# Fitting an antibody to a helix and strand of acylphosphatase

A histidine juts from a helix of this Bacillaceae acylphosphatase, offering a flat, polar ring beside a strand rich in charged residues.

The target sequence: MKTIHLIVHGHVQGVGFRYFAQTAALSEKVSGWVKNKEDGTVEAVAQGTENQLQSFVHTLRSGNRYARVEEIKVREADQNQAYADFKIIR

The starting antibody Fv: VH: QVQLVQSGAEVKKPGASVKVSCKASGYTFTHSLMNWVRQAPGQGLEWMGDIFILNGKPQYDKKFQGRVTMTRDTSISTAYMELSRLRSDDTAVYYCARQRYSLYSISFMDVWGQGTTVTVSS VL: DIQMTQSPSFLSASVGDRVTITCRASQGINKLLAWYQQKPEKAPKRLIYAASSLQSGVPSRFSGSGSGTEFTLTISSLQPEDFATYYCQQGFYRSYTFGQGTKLEIK

Predicted complex (target, then binder):
Amino acid sequence: MKTIHLIVHGHVQGVGFRYFAQTAALSEKVSGWVKNKEDGTVEAVAQGTENQLQSFVHTLRSGNRYARVEEIKVREADQNQAYADFKIIR
Amino acid sequence: QVQLVQSGAEVKKPGASVKVSCKASGYTFTHSLMNWVRQAPGQGLEWMGDIFILNGKPQYDKKFQGRVTMTRDTSISTAYMELSRLRSDDTAVYYCARQRYSLYSISFMDVWGQGTTVTVSS
Amino acid sequence: DIQMTQSPSFLSASVGDRVTITCRASQGINKLLAWYQQKPEKAPKRLIYAASSLQSGVPSRFSGSGSGTEFTLTISSLQPEDFATYYCQQGFYRSYTFGQGTKLEIK
Repeated sequence: MKTIHLIVHGHVQGVGFRYFAQTAALSEKVSGWVKNKEDGTVEAVAQGTENQLQSFVHTLRSGNRYARVEEIKVREADQNQAYADFKIIR
Repeated sequence: QVQLVQSGAEVKKPGASVKVSCKASGYTFTHSLMNWVRQAPGQGLEWMGDIFILNGKPQYDKKFQGRVTMTRDTSISTAYMELSRLRSDDTAVYYCARQRYSLYSISFMDVWGQGTTVTVSS
Repeated sequence: DIQMTQSPSFLSASVGDRVTITCRASQGINKLLAWYQQKPEKAPKRLIYAASSLQSGVPSRFSGSGSGTEFTLTISSLQPEDFATYYCQQGFYRSYTFGQGTKLEIK
């Protein structure tokens, strides 16, 4: 079980990206959260196995129909919290 | 040592399909993407698409969407590219190229297969 | 799609010369550019990744630089085995696109 922190750069706000991320997390059995930042990026925390996280991040890098993901900055997070679901945060 | 070995040359008629294989060895096959790149005679390199080996999900360049299918068989460490409804301008050398997957950084194609010549002629 | 334009398309130089090949992207790609060498009837070989990182086993006479839209590949002292076609490739956004190539001939 691993926790990662993500900053998603690109045309990623106002295009359904947070819902796309939540859907991808459900499909890959990844928990955590996602939110829009004031600087135009999307921030997320994701928790799962190494393979689940690899699939999740690959899905996000591919983008959806309207979002264009230019870069995802990923860091391993030193988290001691377990997440039960994957929430969109305002 | 990392190695990609492709299937042999193919001669096809217009309207047919071709399926090229790419057998990987010397690395963890599932921790990678496999890219397919073609090169027409005397021309430059053209990216066709990739497949994430772990989950089998492909992404295609729009030029080939609807004619190309990329698959893999993890039990024999082999990736496949099938191109249908061939026409004469599909004559090219087709390469597979490994891209290592990293959660933390951008990666590029690092190891290439030897190429598979596909000739489409009447 | 991001257009990649190489210059020159053709270059002739002597053994020992310093050679520079330029690649321009139609939009910013940060440092997400690779350089490949291709000899006749052979698969491409990666020389440089991430604009400036030298691939293991590639001679130190090869170097890369640039970011944003302008990138260069430099061979500091040309050797007979460097006769080849060179391609840049952006890794910023799919579809990944290549420059049209620079054919380097040794006098």

Nothing here is measured in a lab: both the structures and the effect of each swap are computed. Antibody residues carry H: or L: for the heavy or light chain, numbered sequentially along each. Target residues have no prefix. Each step alters the running best, initially the starting design.

## Heavy-chain loops along the helix

Where does H:leucine 54 to serine stand relative to the running best, in which this CDR-H2 leucine rests against Asn51? Behind it in predicted binding. The variant's placement is uncertain, but serine may be too short to cover the same surface.

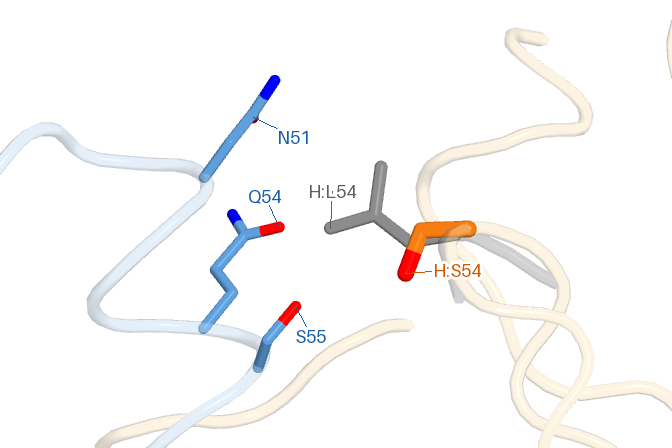
H:leucine 54 to serine, overlaid on the earlier pose near Asn51, Gln54 and Ser55, with the old side chain gray, the new one orange and target residues blue. Only one of the repeated predictions is pictured each time, with dashes for its possible hydrogen bonds; some don't hold up in repeat predictions, and the text doesn't count them.

In CDR-H3, H:Leu103 lies against Gln54 and Val57 while its backbone hydrogen-bonds to Arg61. In CDR-L3, L:Tyr93 touches Arg68. What is the net effect of H:leucine 103 to threonine with L:tyrosine 93 to glutamine? A predicted loss in binding. No reliable structure emerges, and since both swaps remove nonpolar surface, either could be responsible.

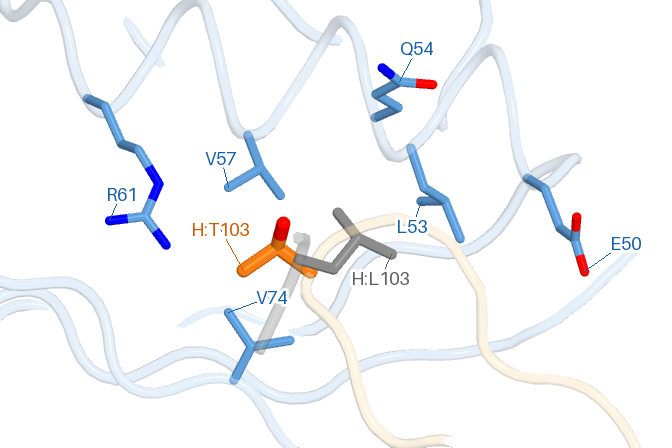
H:leucine 103 to threonine, with Glu50, Leu53, Gln54, Val57, Arg61 and Val74.

H:Ser102 also holds Arg61 through its backbone. Does H:serine 102 to asparagine, paired with H:leucine 103 to phenylalanine, make the binder less effective? Yes, according to the prediction. The new contacts are unresolved, though larger side chains might crowd the loop where it approaches Arg61.

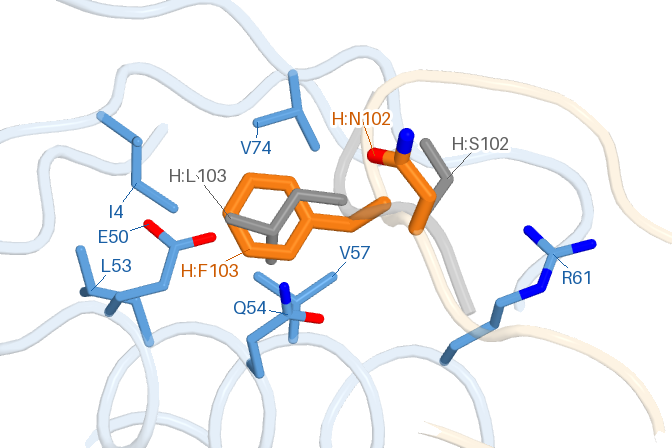
H:serine 102 to asparagine and H:leucine 103 to phenylalanine, with Ile4, Glu50, Leu53, Gln54, Val57, Arg61 and Val74.

Is there any binding penalty from H:serine 102 to glutamate alone, at that same backbone contact? Yes, a penalty is predicted, and the binder's position becomes uncertain. An acid near arginine sounds attractive, but the loop may need a small residue to keep its shape.

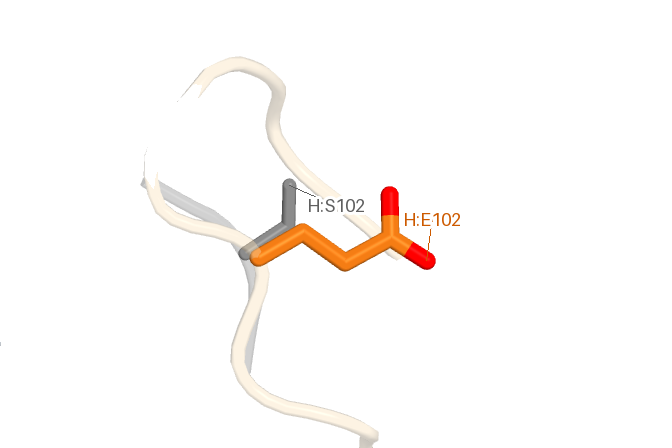
H:serine 102 to glutamate, with no target residue close enough to be drawn.

## Aromatic rings around the strand

H:Tyr104 lies across Val74 and Arg75 and hydrogen-bonds to Lys2. Should we expect H:tyrosine 104 to glycine to improve the binder? No, expect a decline. There is no dependable pose to inspect, but glycine removes the whole side chain and probably loosens the loop.

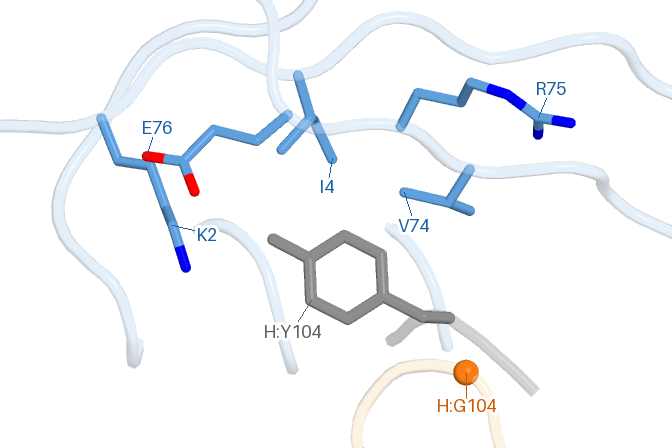
H:tyrosine 104 to glycine, overlaid on the earlier pose with Lys2, Ile4, Val74, Arg75 and Glu76.

Would you keep or drop H:tyrosine 104 to leucine, facing the same patch? Drop it, as predicted binding suffers. The geometry is again unclear. Leucine is hydrophobic, so the loss suggests that tyrosine's flat face, reach or hydroxyl matters too.

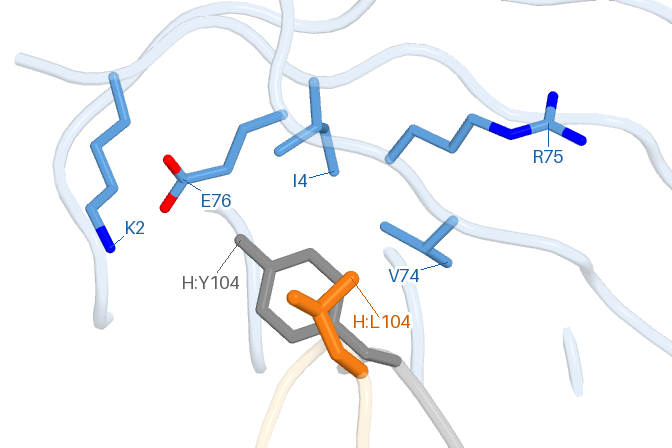
H:tyrosine 104 to leucine, with Lys2, Ile4, Val74, Arg75 and Glu76.

H:Tyr101 leans on Gln54 and His58 and hydrogen-bonds to the helix backbone there, while L:Tyr93 meets Arg68. Where does H:tyrosine 101 to phenylalanine with L:tyrosine 93 to glycine stand? Behind the running best, as computed. Without a trustworthy structure, the missing hydroxyl cannot be separated from the lost ring and added flexibility in CDR-L3.

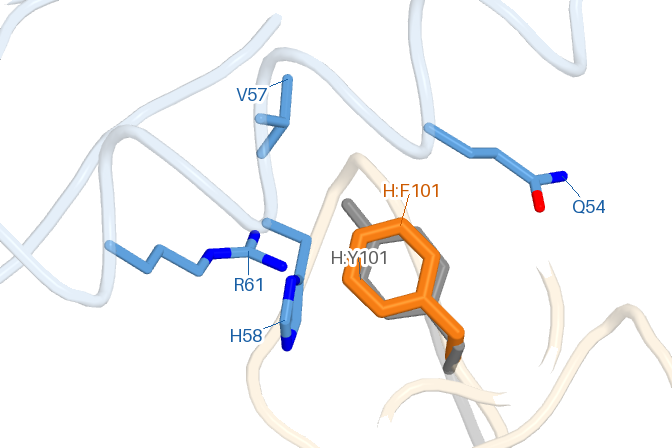
H:tyrosine 101 to phenylalanine, with Gln54, Val57, His58 and Arg61.

L:Phe92 sits against Glu70. What is the net effect of L:phenylalanine 92 to leucine? A predicted gain in binding, and the swap carries forward. Leucine still touches Glu70, so a ring seems unnecessary here. Elsewhere, H:Lys57 gains a salt bridge to Glu28, perhaps through a small shift in docking, but the local contacts do not explain the gain.

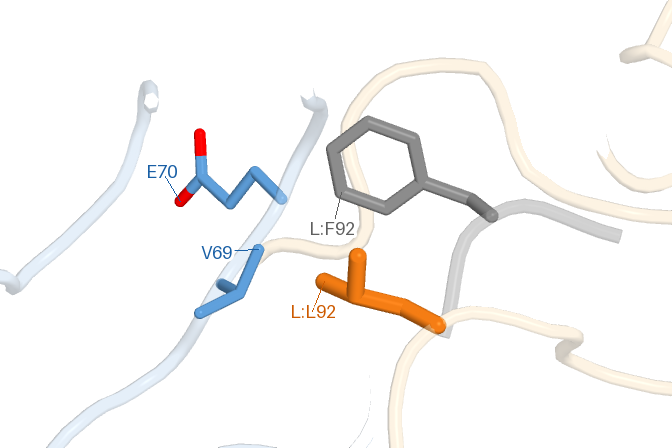
L:phenylalanine 92 to leucine, with Val69 and Glu70.

## The heavy chain around Arg61

H:Gln59 now only grazes Ser62, and H:Leu103 contacts Leu53, Gln54 and Val57, its backbone still bonded to Arg61. Does H:glutamine 59 to serine with H:leucine 103 to asparagine make the binder less effective? Yes, modelled binding weakens and the pose is unsettled. A polar amide probably suits that hydrophobic patch poorly, although neither swap is tested alone.

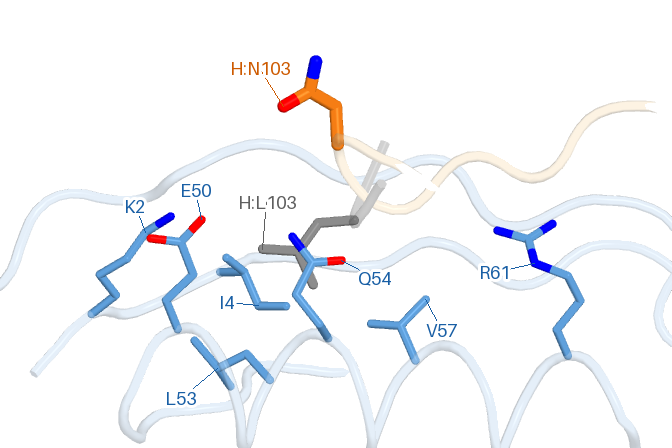
H:leucine 103 to asparagine, with Lys2, Ile4, Glu50, Leu53, Gln54, Val57 and Arg61.

Any penalty from H:serine 102 to proline, where the backbone meets Arg61? Yes, a large predicted one. The complex cannot be placed reliably. Proline restricts the backbone and removes its amide hydrogen, so it may distort a loop that serine accommodates.

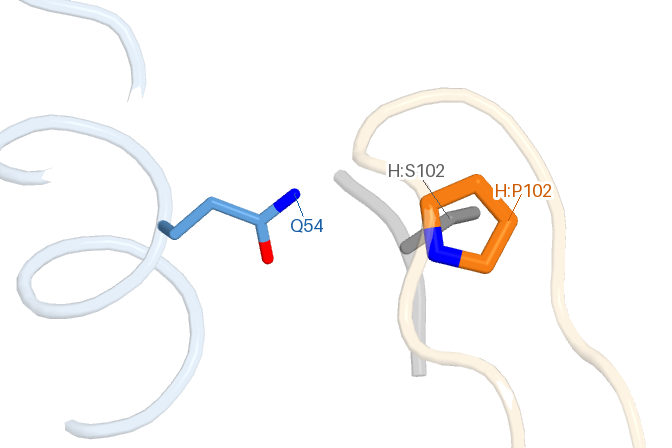
H:serine 102 to proline, beside Gln54.

Should we expect improvement from H:tyrosine 101 to aspartate with H:leucine 103 to phenylalanine, replacing the ring on Gln54 and His58 and the leucine on Leu53, Gln54 and Val57? No, expect a steep decline. The resulting contacts are unknown. Aspartate puts a short, charged group in place of a broad ring, and phenylalanine may fit poorly, so both could contribute.

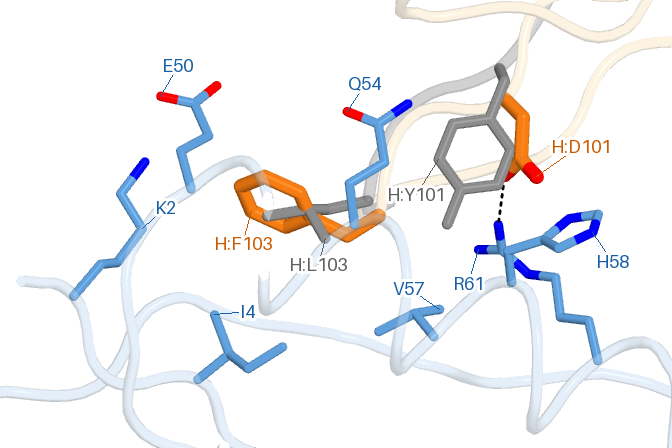
H:tyrosine 101 to aspartate and H:leucine 103 to phenylalanine, with Lys2, Ile4, Glu50, Gln54, Val57, His58 and Arg61.

## The acidic strand and the groove beside it

In CDR-L1, L:Leu32 just brushes Glu70. Would you keep or drop L:leucine 32 to lysine? Keep it: predicted binding improves greatly, making this the running best. The lysine forms a salt bridge with Glu71, and H:Tyr104 regains a hydrogen bond to Lys2. The likely reason is that a long, positive side chain complements an acidic surface that leucine hardly uses.

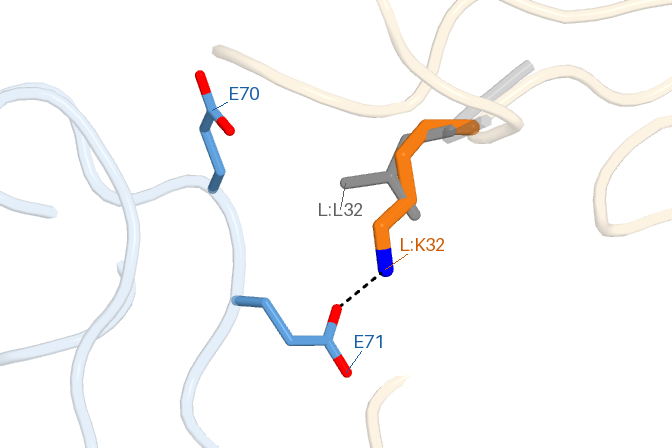
L:leucine 32 to lysine, with Glu70 and Glu71.

H:Leu103 still lies on Leu53, Gln54 and Val57, and L:Arg94 hydrogen-bonds to Ser62. Where does H:leucine 103 to isoleucine with L:arginine 94 to tyrosine stand? Ahead in predicted binding, so both swaps carry forward.

Isoleucine trades Leu53 for Ile4 and Val74 and keeps the backbone bond to Arg61. The new tyrosine touches Arg61, Val69 and Glu70, and both it and L:Lys32 hydrogen-bond to the Glu70 backbone. L:Tyr93 adds contact with Val69 and a hydrogen bond to His11, while H:Gln59 loses its bond to Ser62 and H:Tyr101 its contact with Arg61. Better filling between helix and strand may help, as may removing a positive charge near Arg61, but neither swap can take sole credit.

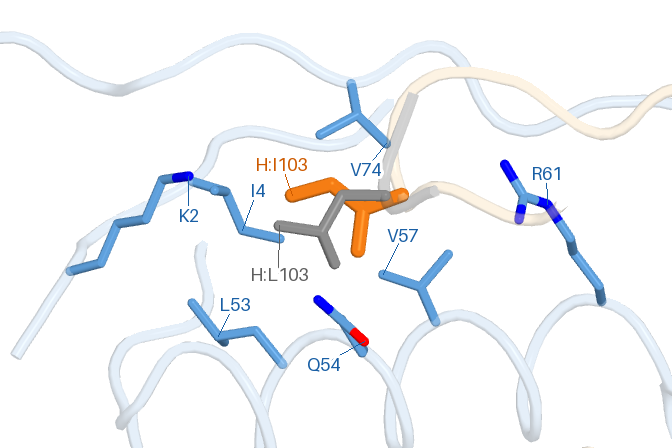
H:leucine 103 to isoleucine, with Lys2, Ile4, Leu53, Gln54, Val57, Arg61 and Val74.

## His58 and the interface tyrosines

In CDR-H1, H:Leu33 presses against His58. What is the net effect of H:leucine 33 to serine? A large loss in computed binding. Serine scarcely reaches the histidine, H:Ile103 loses Ile4 and Val74, and L:Tyr93 loses its bond to His11. The leucine's bulk may help seat the whole interface.

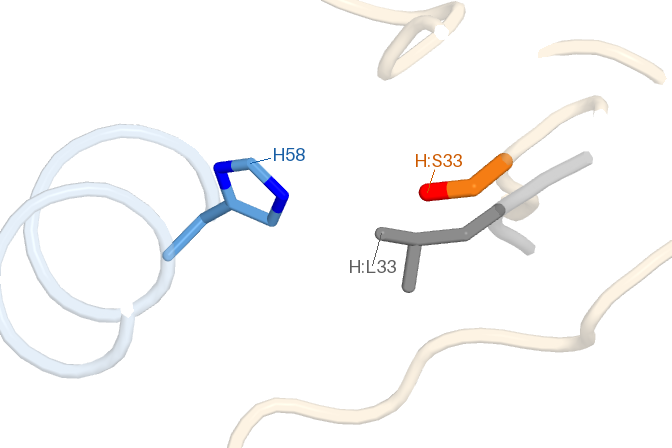
H:leucine 33 to serine, beside His58.

Does H:tyrosine 104 to glutamate, replacing the ring on Val74 and Arg75, make the binder less effective? Yes, far less in the prediction, which gives no clear binding position. Despite nearby Lys2 and Arg75, a negative charge apparently cannot substitute for the ring.

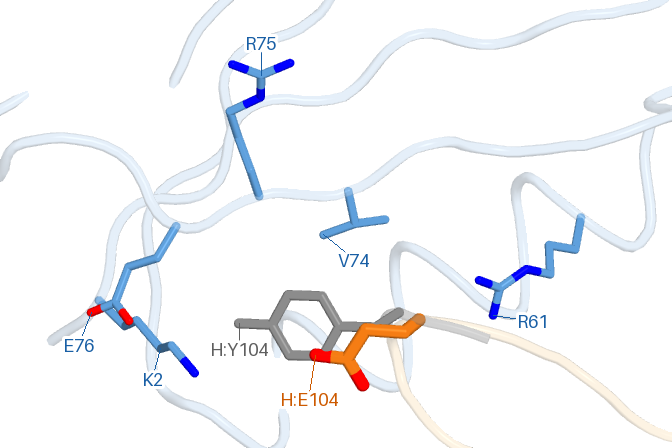
H:tyrosine 104 to glutamate, with Lys2, Arg61, Val74, Arg75 and Glu76.

H:Tyr101 retains its hold on Gln54 and His58, while L:Tyr93 hydrogen-bonds to His11 and touches Arg68, Val69 and Glu70. Any penalty from H:tyrosine 101 to phenylalanine with L:tyrosine 93 to asparagine? Essentially none is predicted, and no bonus either, so the running best stays.

Phenylalanine contacts Gln54, His58 and Arg61, and asparagine keeps only Glu70. H:Tyr104 gains Glu76, H:Leu54 loses Gln54, and L:Tyr94 loses Val69 and its bond to the Glu70 backbone. The H:Tyr101 hydroxyl seems dispensable here, so the earlier loss with phenylalanine may reflect the accompanying glycine or the different surrounding sequence.

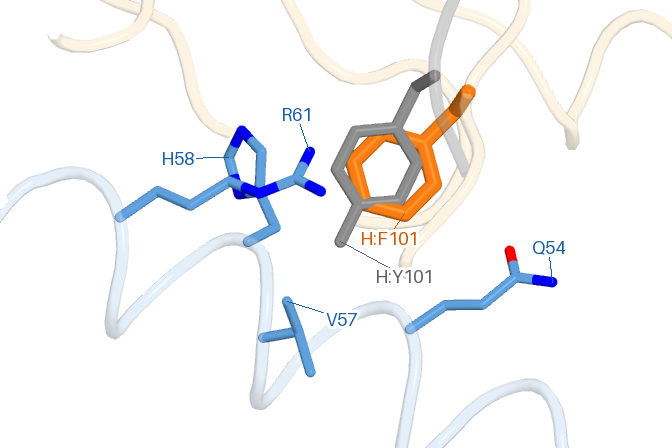
H:tyrosine 101 to phenylalanine, with Gln54, Val57, His58 and Arg61.

## The whole interface

The best design combines L:phenylalanine 92 to leucine, L:leucine 32 to lysine, H:leucine 103 to isoleucine and L:arginine 94 to tyrosine. It is predicted to bind far better than the start, with a confidently modelled interface.

Its sequence: VH: QVQLVQSGAEVKKPGASVKVSCKASGYTFTHSLMNWVRQAPGQGLEWMGDIFILNGKPQYDKKFQGRVTMTRDTSISTAYMELSRLRSDDTAVYYCARQRYSIYSISFMDVWGQGTTVTVSS VL: DIQMTQSPSFLSASVGDRVTITCRASQGINKKLAWYQQKPEKAPKRLIYAASSLQSGVPSRFSGSGSGTEFTLTISSLQPEDFATYYCQQGLYYSYTFGQGTKLEIK

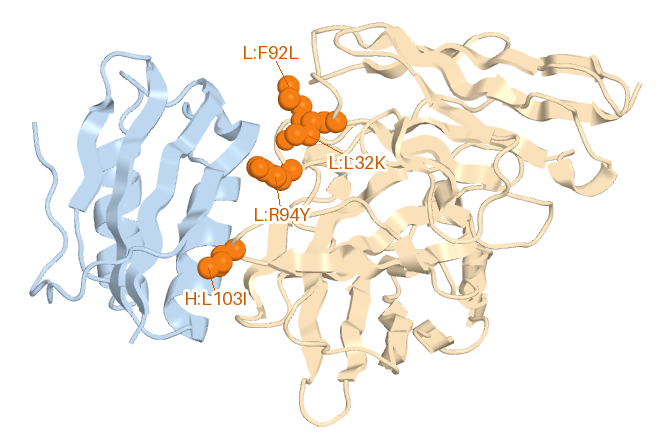
The final complex, with the target pale blue, the binder pale orange and side chains that differ from the start as orange spheres.

Along the helix, the predictions favor hydrophobic cover: H:Leu33 on His58, H:Leu54 by Asn51 and Gln54, and an aromatic ring at H:101, joined by the untested H:Phe52. They favor serine at H:102 and a branched, nonpolar residue at H:103, with both backbones holding Arg61.

Along the strand, they favor tyrosine at H:104 over Val74 and Arg75, leucine at L:92, and lysine at L:32 near the glutamates, although its final contact is with the Glu70 backbone. Tyrosines at L:93 and L:94 extend the interface, but their individual contributions are never isolated.

The predictions argue against shrinking H:Leu33 or H:Leu54 to serine, putting proline or glutamate at H:102, or removing the ring at H:104. Polar residues and phenylalanine at H:103 also look unfavorable, though that evidence comes only from paired swaps.